A leucine on a loop of ADAMTS-like protein 3 marks the site for this 83-residue minibinder. To one side of it the target presents a helix, and to the other, strands bearing a tyrosine and further hydrophobic side chains.

Target sequence: ASRMTGSDEHGDSGWDAWGTWSDCSRTCGGGASYSLRRCLNGGNCEGKNIRYRTCSNMDCPVESGDFRAQQCSAHNDIRYQGMVYEWIPVPYEPSAACALRCQARGRSLTVELAPKVLDGTRCRADALDMCISGVCQVRY

Starting binder: MSELQRLLEEFLRDPNSKVPEILDYLRREFQRYVDAGDAAGKERVLKLAEGIKALKMERIKNPTRKRIVKQQFADIFQEMYGQ

Predicted structure:
């Protein structure tokens, strides 16, 4: 196949080329990486500017603990309304499964510490479905 | 968008050395949106620039927290450049 030289007047979709794949969101237990592209056609192009790929599919060591719990506890040293807390995950809620909702240990305080969990977080503890970009996805 | 993705990743690794580069990139993108008459794009660039100036990445030591912040900025960049 012949190589095209440097022209983009052909108007293929208005999209720039896909970027390099990001690092995987996890090192084990099944994560995702993404690749981005920019719309060059005045900001309005057909289709998605992001694509995902699964990665790091080997099991985690048992002592690693729960990935969602790690995300909650990663906020333990950050002040919330002037106080620090020990954050633990809330029980599964279908409408908010991919938001990072955490409860302060020993308190009736529940906070959405991030609008989305990290890609690769299981939608619920005993499921294979994972959150990608805040949406619970069935994975093959 | 390899430039955008690369700048985001470099920013998150070394924000003290990359804040001027990222803000410079956003300034150029701001002008592009002004030239195109895209008020929504202009507002998103300003919001991202404010977020970067307010971010205190050097205070975040936890690797999981860094990943969460990195993903949040990637989401903003995706929204800004996917339109």
């Amino acid at each position: 196949a012949s190589r095209m030289t440097g022209s983009d007047e052909h108007g293929d979709s208005g999209w720039d080329a896909w970027g390099t794949w990001s690092d995987c969101s996890r090192t084990c237990g099944g994560g995702a990486s993404y690749s981005l592209r920019r719309c060059l056609n005045g900001g309005n192009c057909e289709g998605k500017n992001i694509r995902y790929r699964t990665c790091s599919n080997m099991d985690c060591p048992v002592e690693s603990g729960d990935f969602r719990a790690q995300q909650c506890s990663a906020h333990n040293d950050i002040r919330y309304q002037g106080m620090v807390y020990e954050w633990i995950p809330v029980p599964y809620e279908p409408s908010a499964a991919c938001a990072l909702r955490c409860q302060a240990r020993g308190r009736s305080l529940t906070v959405e510490l991030a609008p989305k969990v990290l890609d690769g977080t299981r939608c619920r503890a005993d499921a294979l479905d994972m959150c990608i970009s805040g949406v619970c996805q069935v994975r093959y | 968008m390899s430039e955008l993705q690369r700048l985001l990743e470099e920013f998150l690794r070394d924000p003290n050395s990359k804040v001027p580069e990222i803000l410079d990139y956003l300034r150029r993108e701001f002008q592009r949106y002004v030239d195109a008459g895209d008020a929504a794009g202009k507002e998103r660039v300003l919001k991202l620039a404010e977020g970067i100036k307010a971010l205190k990445m050097e205070r975040i030591k936890n690797p999981t927290r860094k990943r969460i912040v990195k993903q949040q900025f990637a989401d903003i960049f995706q929204e800004m450049y996917g339109q």

Nothing here is measured: the structures are computed, and every change in binding is a prediction drawn from them.

The binder lays its fourth helix across that leucine, target Leu118, running from the target's helical Gln71, Ala74 and His75 to its strand residues Tyr34, Leu36 and Ile50. Both chains have a Gln71 and an Ala74, so ownership matters. Mutations always refer to the binder, and each candidate is built on and compared with the best so far, the working design.

## Candidate 1: S2G and I68S

Binder Ser2, in the opening loop, grazes target Gly19 and Thr20, while Ile68 in helix 4 rests against target Gln71 and Leu118. Should the binder carry S2G and I68S, its predicted affinity falls sharply, and no reliable docking emerges. Serine's inability to cover Leu118 is a plausible cause, though the mutations are not separated.

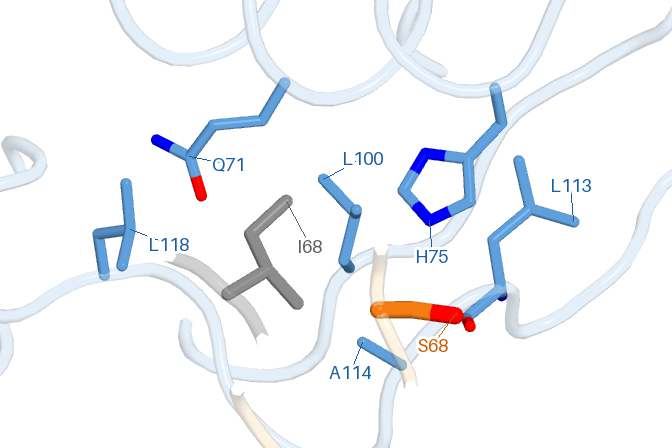
I68S laid onto the earlier pose near target Gln71, His75 and Leu118, with the old side chain gray, the new one orange and target residues blue. Throughout, dashed lines are the polar contacts of just the one model drawn; a bond that most other predictions lack is treated as absent in the text.

## Candidate 2: Q71F

Binder Gln71, in helix 4, hydrogen-bonds to the backbone of target Val117 and Asp119 and leans on Leu118. If Q71F goes ahead, the working design is expected to remain much the better binder. The variant finds no convincing placement, perhaps because a bulky ring fits poorly here and cannot replace the amide's bonds.

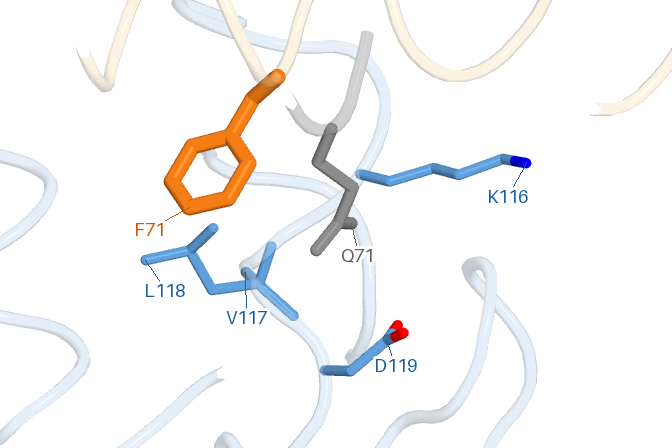
Q71F laid onto the earlier pose beside target Val117, Leu118 and Asp119.

## Candidate 3: Q71V

Valine now replaces the same glutamine that bonds to the target's loop around Leu118. If the binder undergoes Q71V, the complex is predicted to form far less readily, and its arrangement is uncertain. Valine gives up the hydrogen bonds and may be too short to compensate through packing.

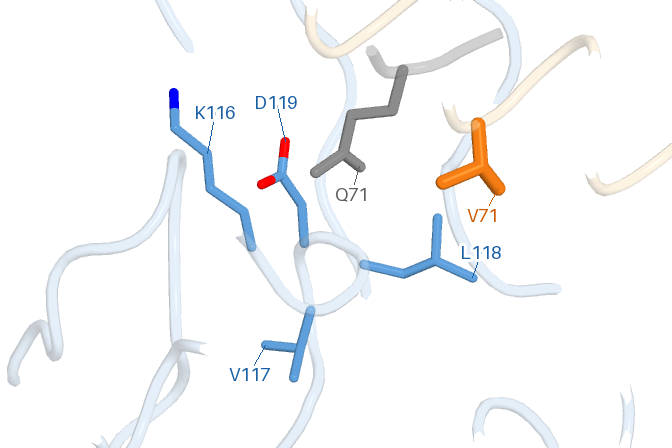
Q71V laid onto the earlier pose beside target Lys116 through Asp119.

## Candidate 4: R32K

Binder Arg32, in helix 2, sits near the like charge of target Arg38. The R32K variant shows essentially unchanged binding in the model. Lysine makes no lasting target contact, suggesting that the repulsion costs little, and Arg32 stays.

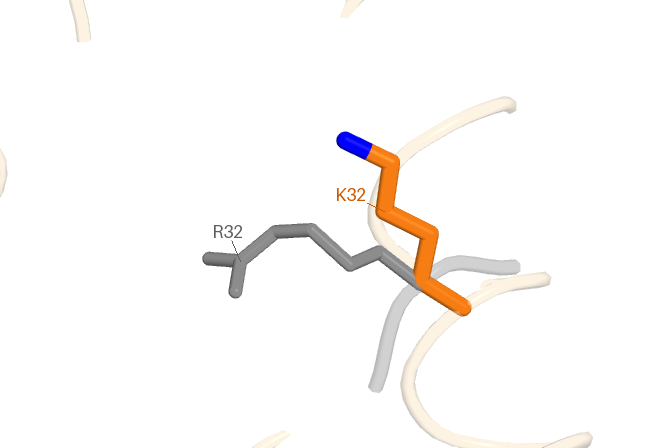
R32K with the old binder laid onto the new pose, and no target residue close enough to draw.

## Candidate 5: Q5N and Q78R

Binder Gln5, in helix 1, bonds to the backbone of target Thr20. Gln78, in helix 4, lies against target Leu36 and Ile50, with a backbone hydrogen bond to Asn49. Should the binder carry Q5N and Q78R, its computed affinity holds steady.

Asn5 touches target Gly19 and bonds to the backbone of Leu36, while Arg78 meets Tyr34 and Leu36 and forms a salt bridge with Asp119. New contacts may simply offset lost ones, and neither mutation is kept.

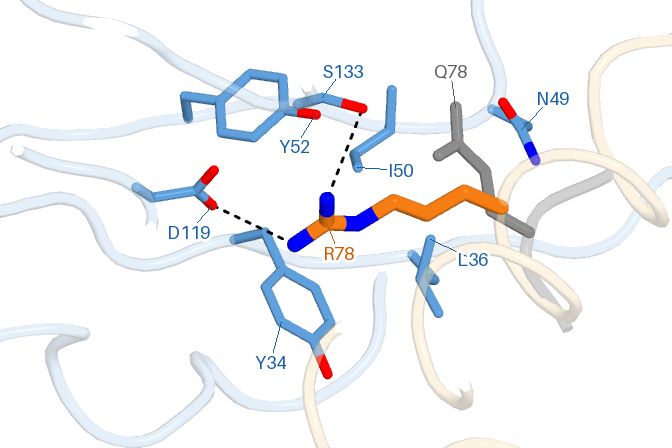
Q78R among target Tyr34, Leu36, Ile50 and Asp119.

## Candidate 6: L46I

Binder Leu46, in helix 3, has no persistent contact with the target. If L46I goes ahead, the working design is predicted to be outperformed, so this becomes the new working design.

Ile46 also stays off the interface, but binder Gln5, Leu8 and Glu9 in helix 1 now meet target Leu36, Tyr34 and Ser22, respectively. Binder Glu29 and Arg32 leave target Arg38, and binder Ala74 loosens from Tyr34. Branching nearer the backbone may adjust how the helices sit together.

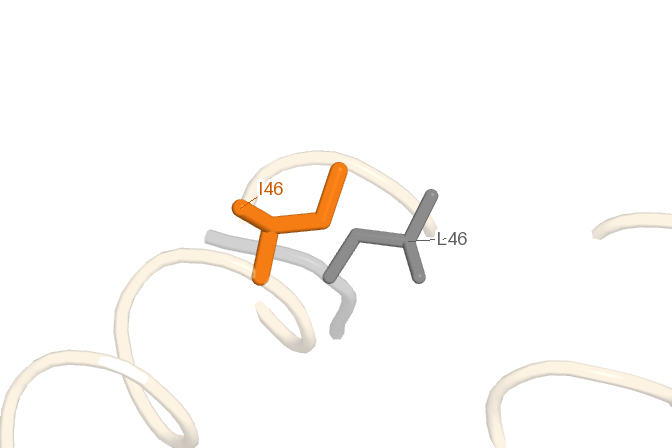
L46I with the old binder laid onto the new pose, and no target residue close enough to draw.

## Candidate 7: L8F

Binder Leu8, in helix 1, now rests on target Tyr34. If the binder undergoes L8F, the complex is expected to form less readily. Phenylalanine reaches both Tyr34 and Leu36, so the contacts do not explain the decline, and touching more of the target is no guarantee of a better prediction.

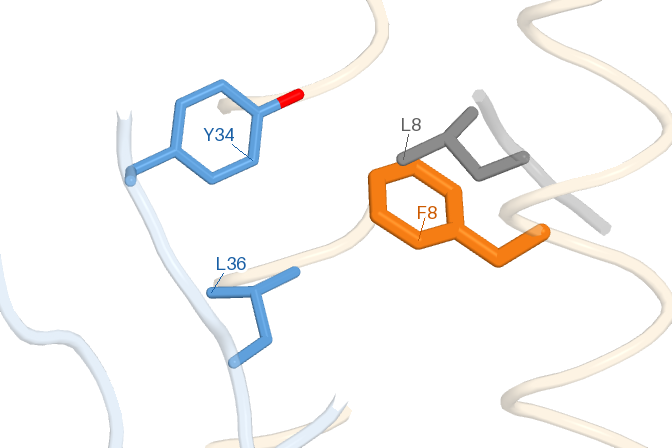
L8F beside target Tyr34 and Leu36.

## Candidate 8: A74V

Binder Ala74, in helix 4, only brushes target Tyr34. The A74V variant shows about the same predicted binding and is set aside. Valine does engage Tyr34, but the binder shifts, and helix 1 gives up contacts with target Leu36, Tyr34 and Ser22 while its Glu9 gains a salt bridge to Arg38. The exchange seems roughly even.

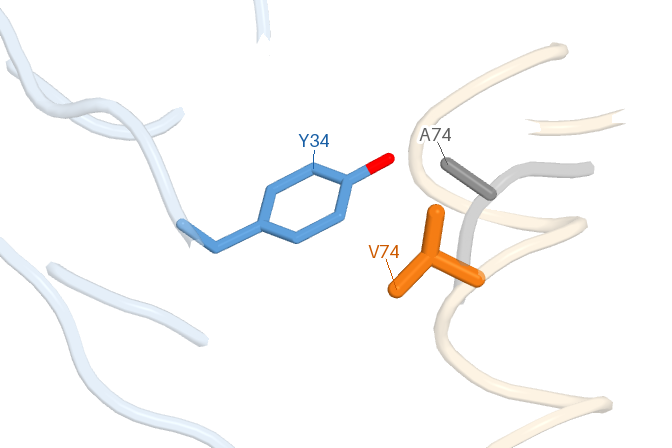
A74V beside target Tyr34.

## Candidate 9: V45T

Binder Val45, in helix 3, makes no regular target contact. Should the binder carry V45T, its modelled affinity drops steeply. Threonine remains off the interface, yet the pose moves: binder Leu8 and Glu9 lose target Tyr34 and Ser22, while binder Asp75 settles against Lys116. Replacing a methyl with a hydroxyl may disturb the binder's internal packing.

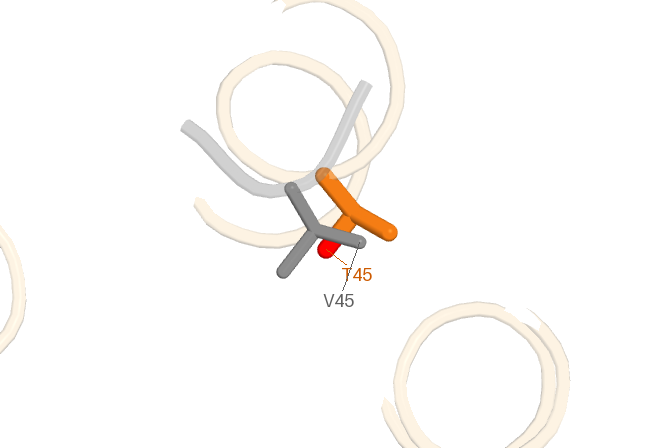
V45T, with no target residue close enough to draw.

## Candidate 10: E9Q and Q78F

Binder Glu9 touches target Ser22 and hydrogen-bonds to Tyr34, close to the like charge of Asp23. Binder Gln78 covers target Tyr34, Leu36 and Ile50. If E9Q and Q78F go ahead, the working design is predicted to stay the better binder.

Gln9 loses the Tyr34 bond and only skims the target, whereas Phe78 keeps the old packing partners and the backbone bond to Asn49. Either the lost bond or the loss of a polar tip at 78 could be responsible.

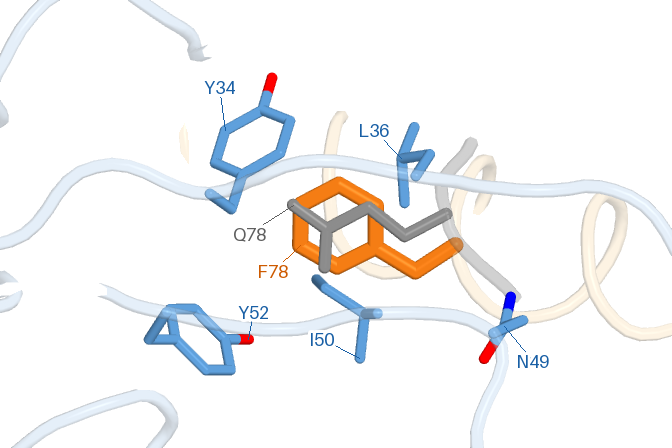
Q78F against target Tyr34, Leu36 and Ile50.

## Candidate 11: N62S and I68V

Binder Asn62, in the loop before helix 4, touches target Ala74, and Ile68 spans target Gln71 and Leu118. If the binder undergoes N62S and I68V, the complex is predicted to form much less readily.

Ser62 scarcely reaches Ala74, and Val68 keeps Leu118 but loses target Gln71. Binder Arg67 also lets go of target Ser25 and Phe67. Shortening both side chains probably loosens this end of the helix, though their shares are unknown.

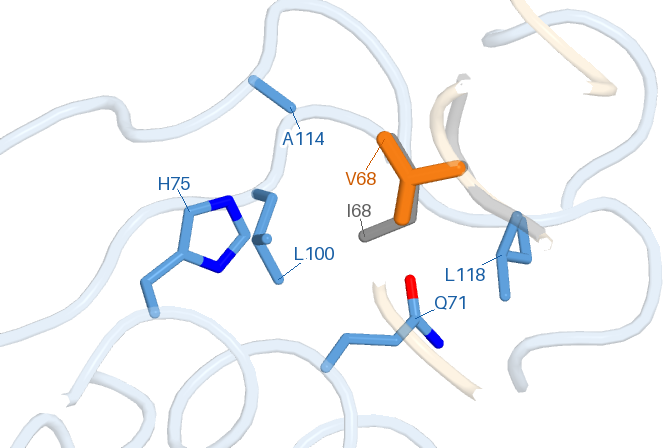
I68V near target Gln71, His75 and Leu118.

## Candidate 12: I68G

Here binder Ile68, wedged against target Gln71 and Leu118, is mutated alone. The I68G variant shows greatly reduced binding in the calculation, with no dependable docking. Glycine removes the hydrophobic side chain and tends to weaken helices. Together with the serine and valine candidates, this suggests the position needs isoleucine's bulk.

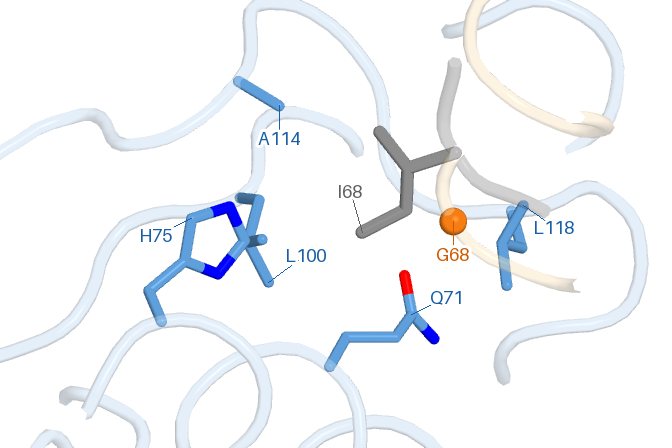
I68G laid onto the earlier pose near target Gln71, Leu100 and Leu118.

## Candidate 13: L8V and Q78L

Binder Leu8 contacts target Tyr34, and Gln78 lies over Tyr34, Leu36 and Ile50. Should the binder carry L8V and Q78L, its expected affinity falls. Val8 hardly reaches Tyr34, while Leu78 keeps the packing but loses the backbone bond to target Asn49, which binder Tyr81 picks up. Either mutation could account for the drop.

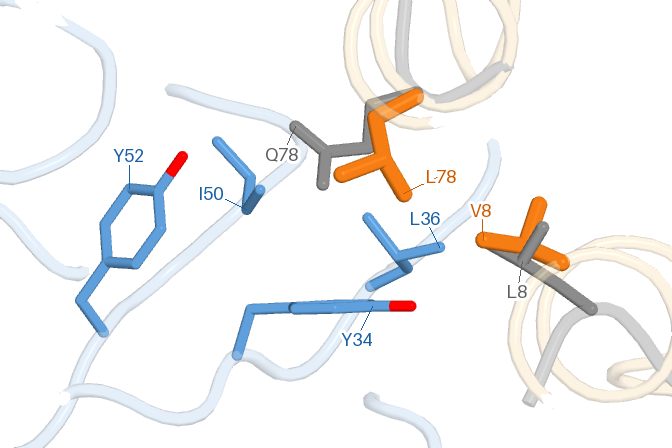
Q78L and L8V near target Tyr34, Leu36 and Ile50.

## Candidate 14: Y33H and L48K

Neither binder Tyr33, in helix 2, nor Leu48, in helix 3, holds a contact with the target. If Y33H and L48K go ahead, the working design is predicted to be surpassed, and both are carried forward alongside L46I.

The new residues also stay clear of the target. Elsewhere, salt bridges form from binder Glu43 to target Arg38 and from binder Lys70 to target Asp23. Binder Ala74 returns to Tyr34 as helix 1 gives up its packing. The benefit appears indirect and cannot be assigned to either mutation.

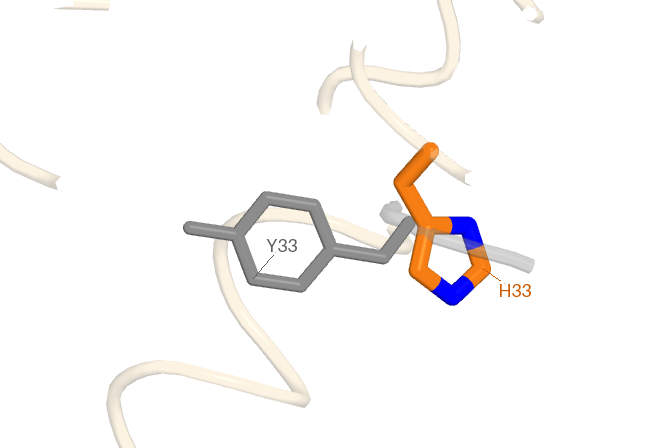
Y33H, with no target residue close enough to draw.

## Candidate 15: T64I and G82A

Binder Thr64, early in helix 4, sits against target Gln71 and Ala74, and Gly82 at the far end grazes target Cys39, Gly43 and Asn49. If the binder undergoes T64I and G82A, the complex is expected to form about as readily. The larger side chains find no new partners, which may be why, and neither is adopted.

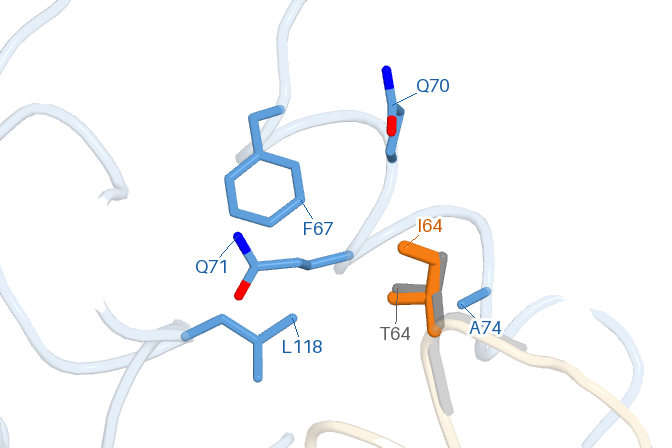
T64I beside target Gln71 and Ala74.

## Candidate 16: Q71I

Binder Gln71 still bonds to the backbone of target Val117 and Asp119 and touches Leu118. The Q71I variant shows little change in predicted binding, and the glutamine stays.

Isoleucine rests on target Lys116 instead, and binder Gln72 gains Pro115. The hydrogen bonds are therefore dispensable in this setting. Isoleucine may pack in a way that phenylalanine and valine cannot, but those were tried on the starting binder, so the background could equally explain the difference.

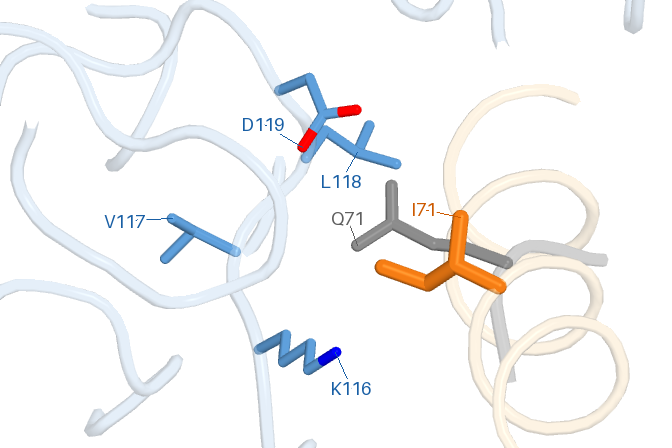
Q71I beside target Lys116, Val117, Leu118 and Asp119.

## Candidate 17: R65K and A74G

In helix 4, binder Arg65 lies along target His75 and Ile78, and binder Ala74 touches Tyr34. Should the binder carry R65K and A74G, its predicted affinity stays level, so the working design stands.

Lys65 moves to target Ala74 and forms a salt bridge with Asp77, while Gly74 retains only glancing contact with Tyr34 and Leu36. Binder Arg67 regains target Ser25 and Phe67, but Ile68 slips from target Gln71. Gains and losses seem to balance.

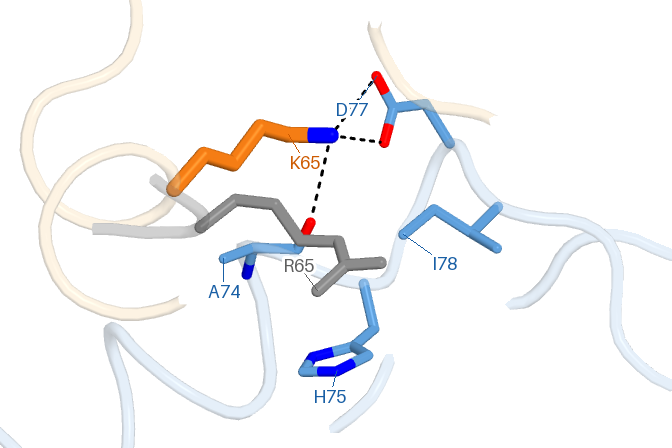
R65K near target Ala74, His75, Asp77 and Ile78.

## What the target asks of a binder

The best design is candidate 14, carrying Y33H, L46I and L48K. It is predicted to bind far better than the start, with a confidently modelled interface, although none of these residues contacts the target steadily.

Final binder: MSELQRLLEEFLRDPNSKVPEILDYLRREFQRHVDAGDAAGKERVIKKAEGIKALKMERIKNPTRKRIVKQQFADIFQEMYGQ

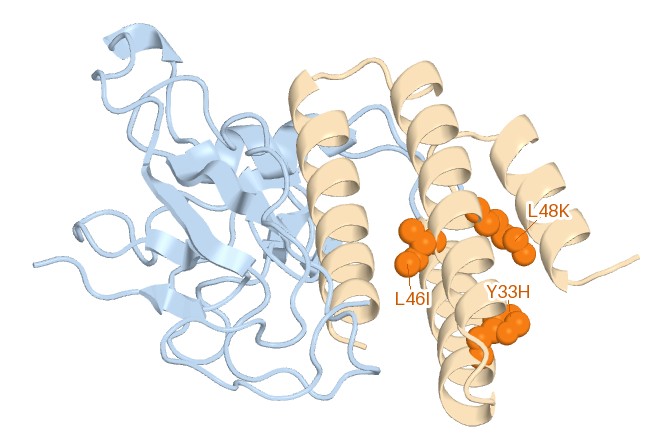
The whole final complex, with the target pale blue, the binder pale orange and side chains that differ from the start as orange spheres.

The predictions favor an interface carried by helix 4 across target Leu118. Binder position 68 wants a full-sized hydrophobic side chain, since every candidate that shrinks its isoleucine fares much worse. Position 71 suits glutamine bonding to the target's loop backbone, with isoleucine tolerated in the improved binder. At 78, over target Leu36 and Ile50, a long side chain with a polar tip looks safest, though every substitution there comes with a second mutation. Binder positions 64, 65 and 74 appear more forgiving.

Around this center, the best model pairs binder Glu43, Lys70 and Asp75 with target Arg38, Asp23 and Lys116, and binder Tyr81 lies along Leu36, Arg37 and Arg38. The predictions argue against phenylalanine or valine at 71 in the starting binder, phenylalanine at 8 and threonine at 45. They favor preserving the central contacts while tuning the helices behind them, rather than simply adding hydrophobic bulk at the interface.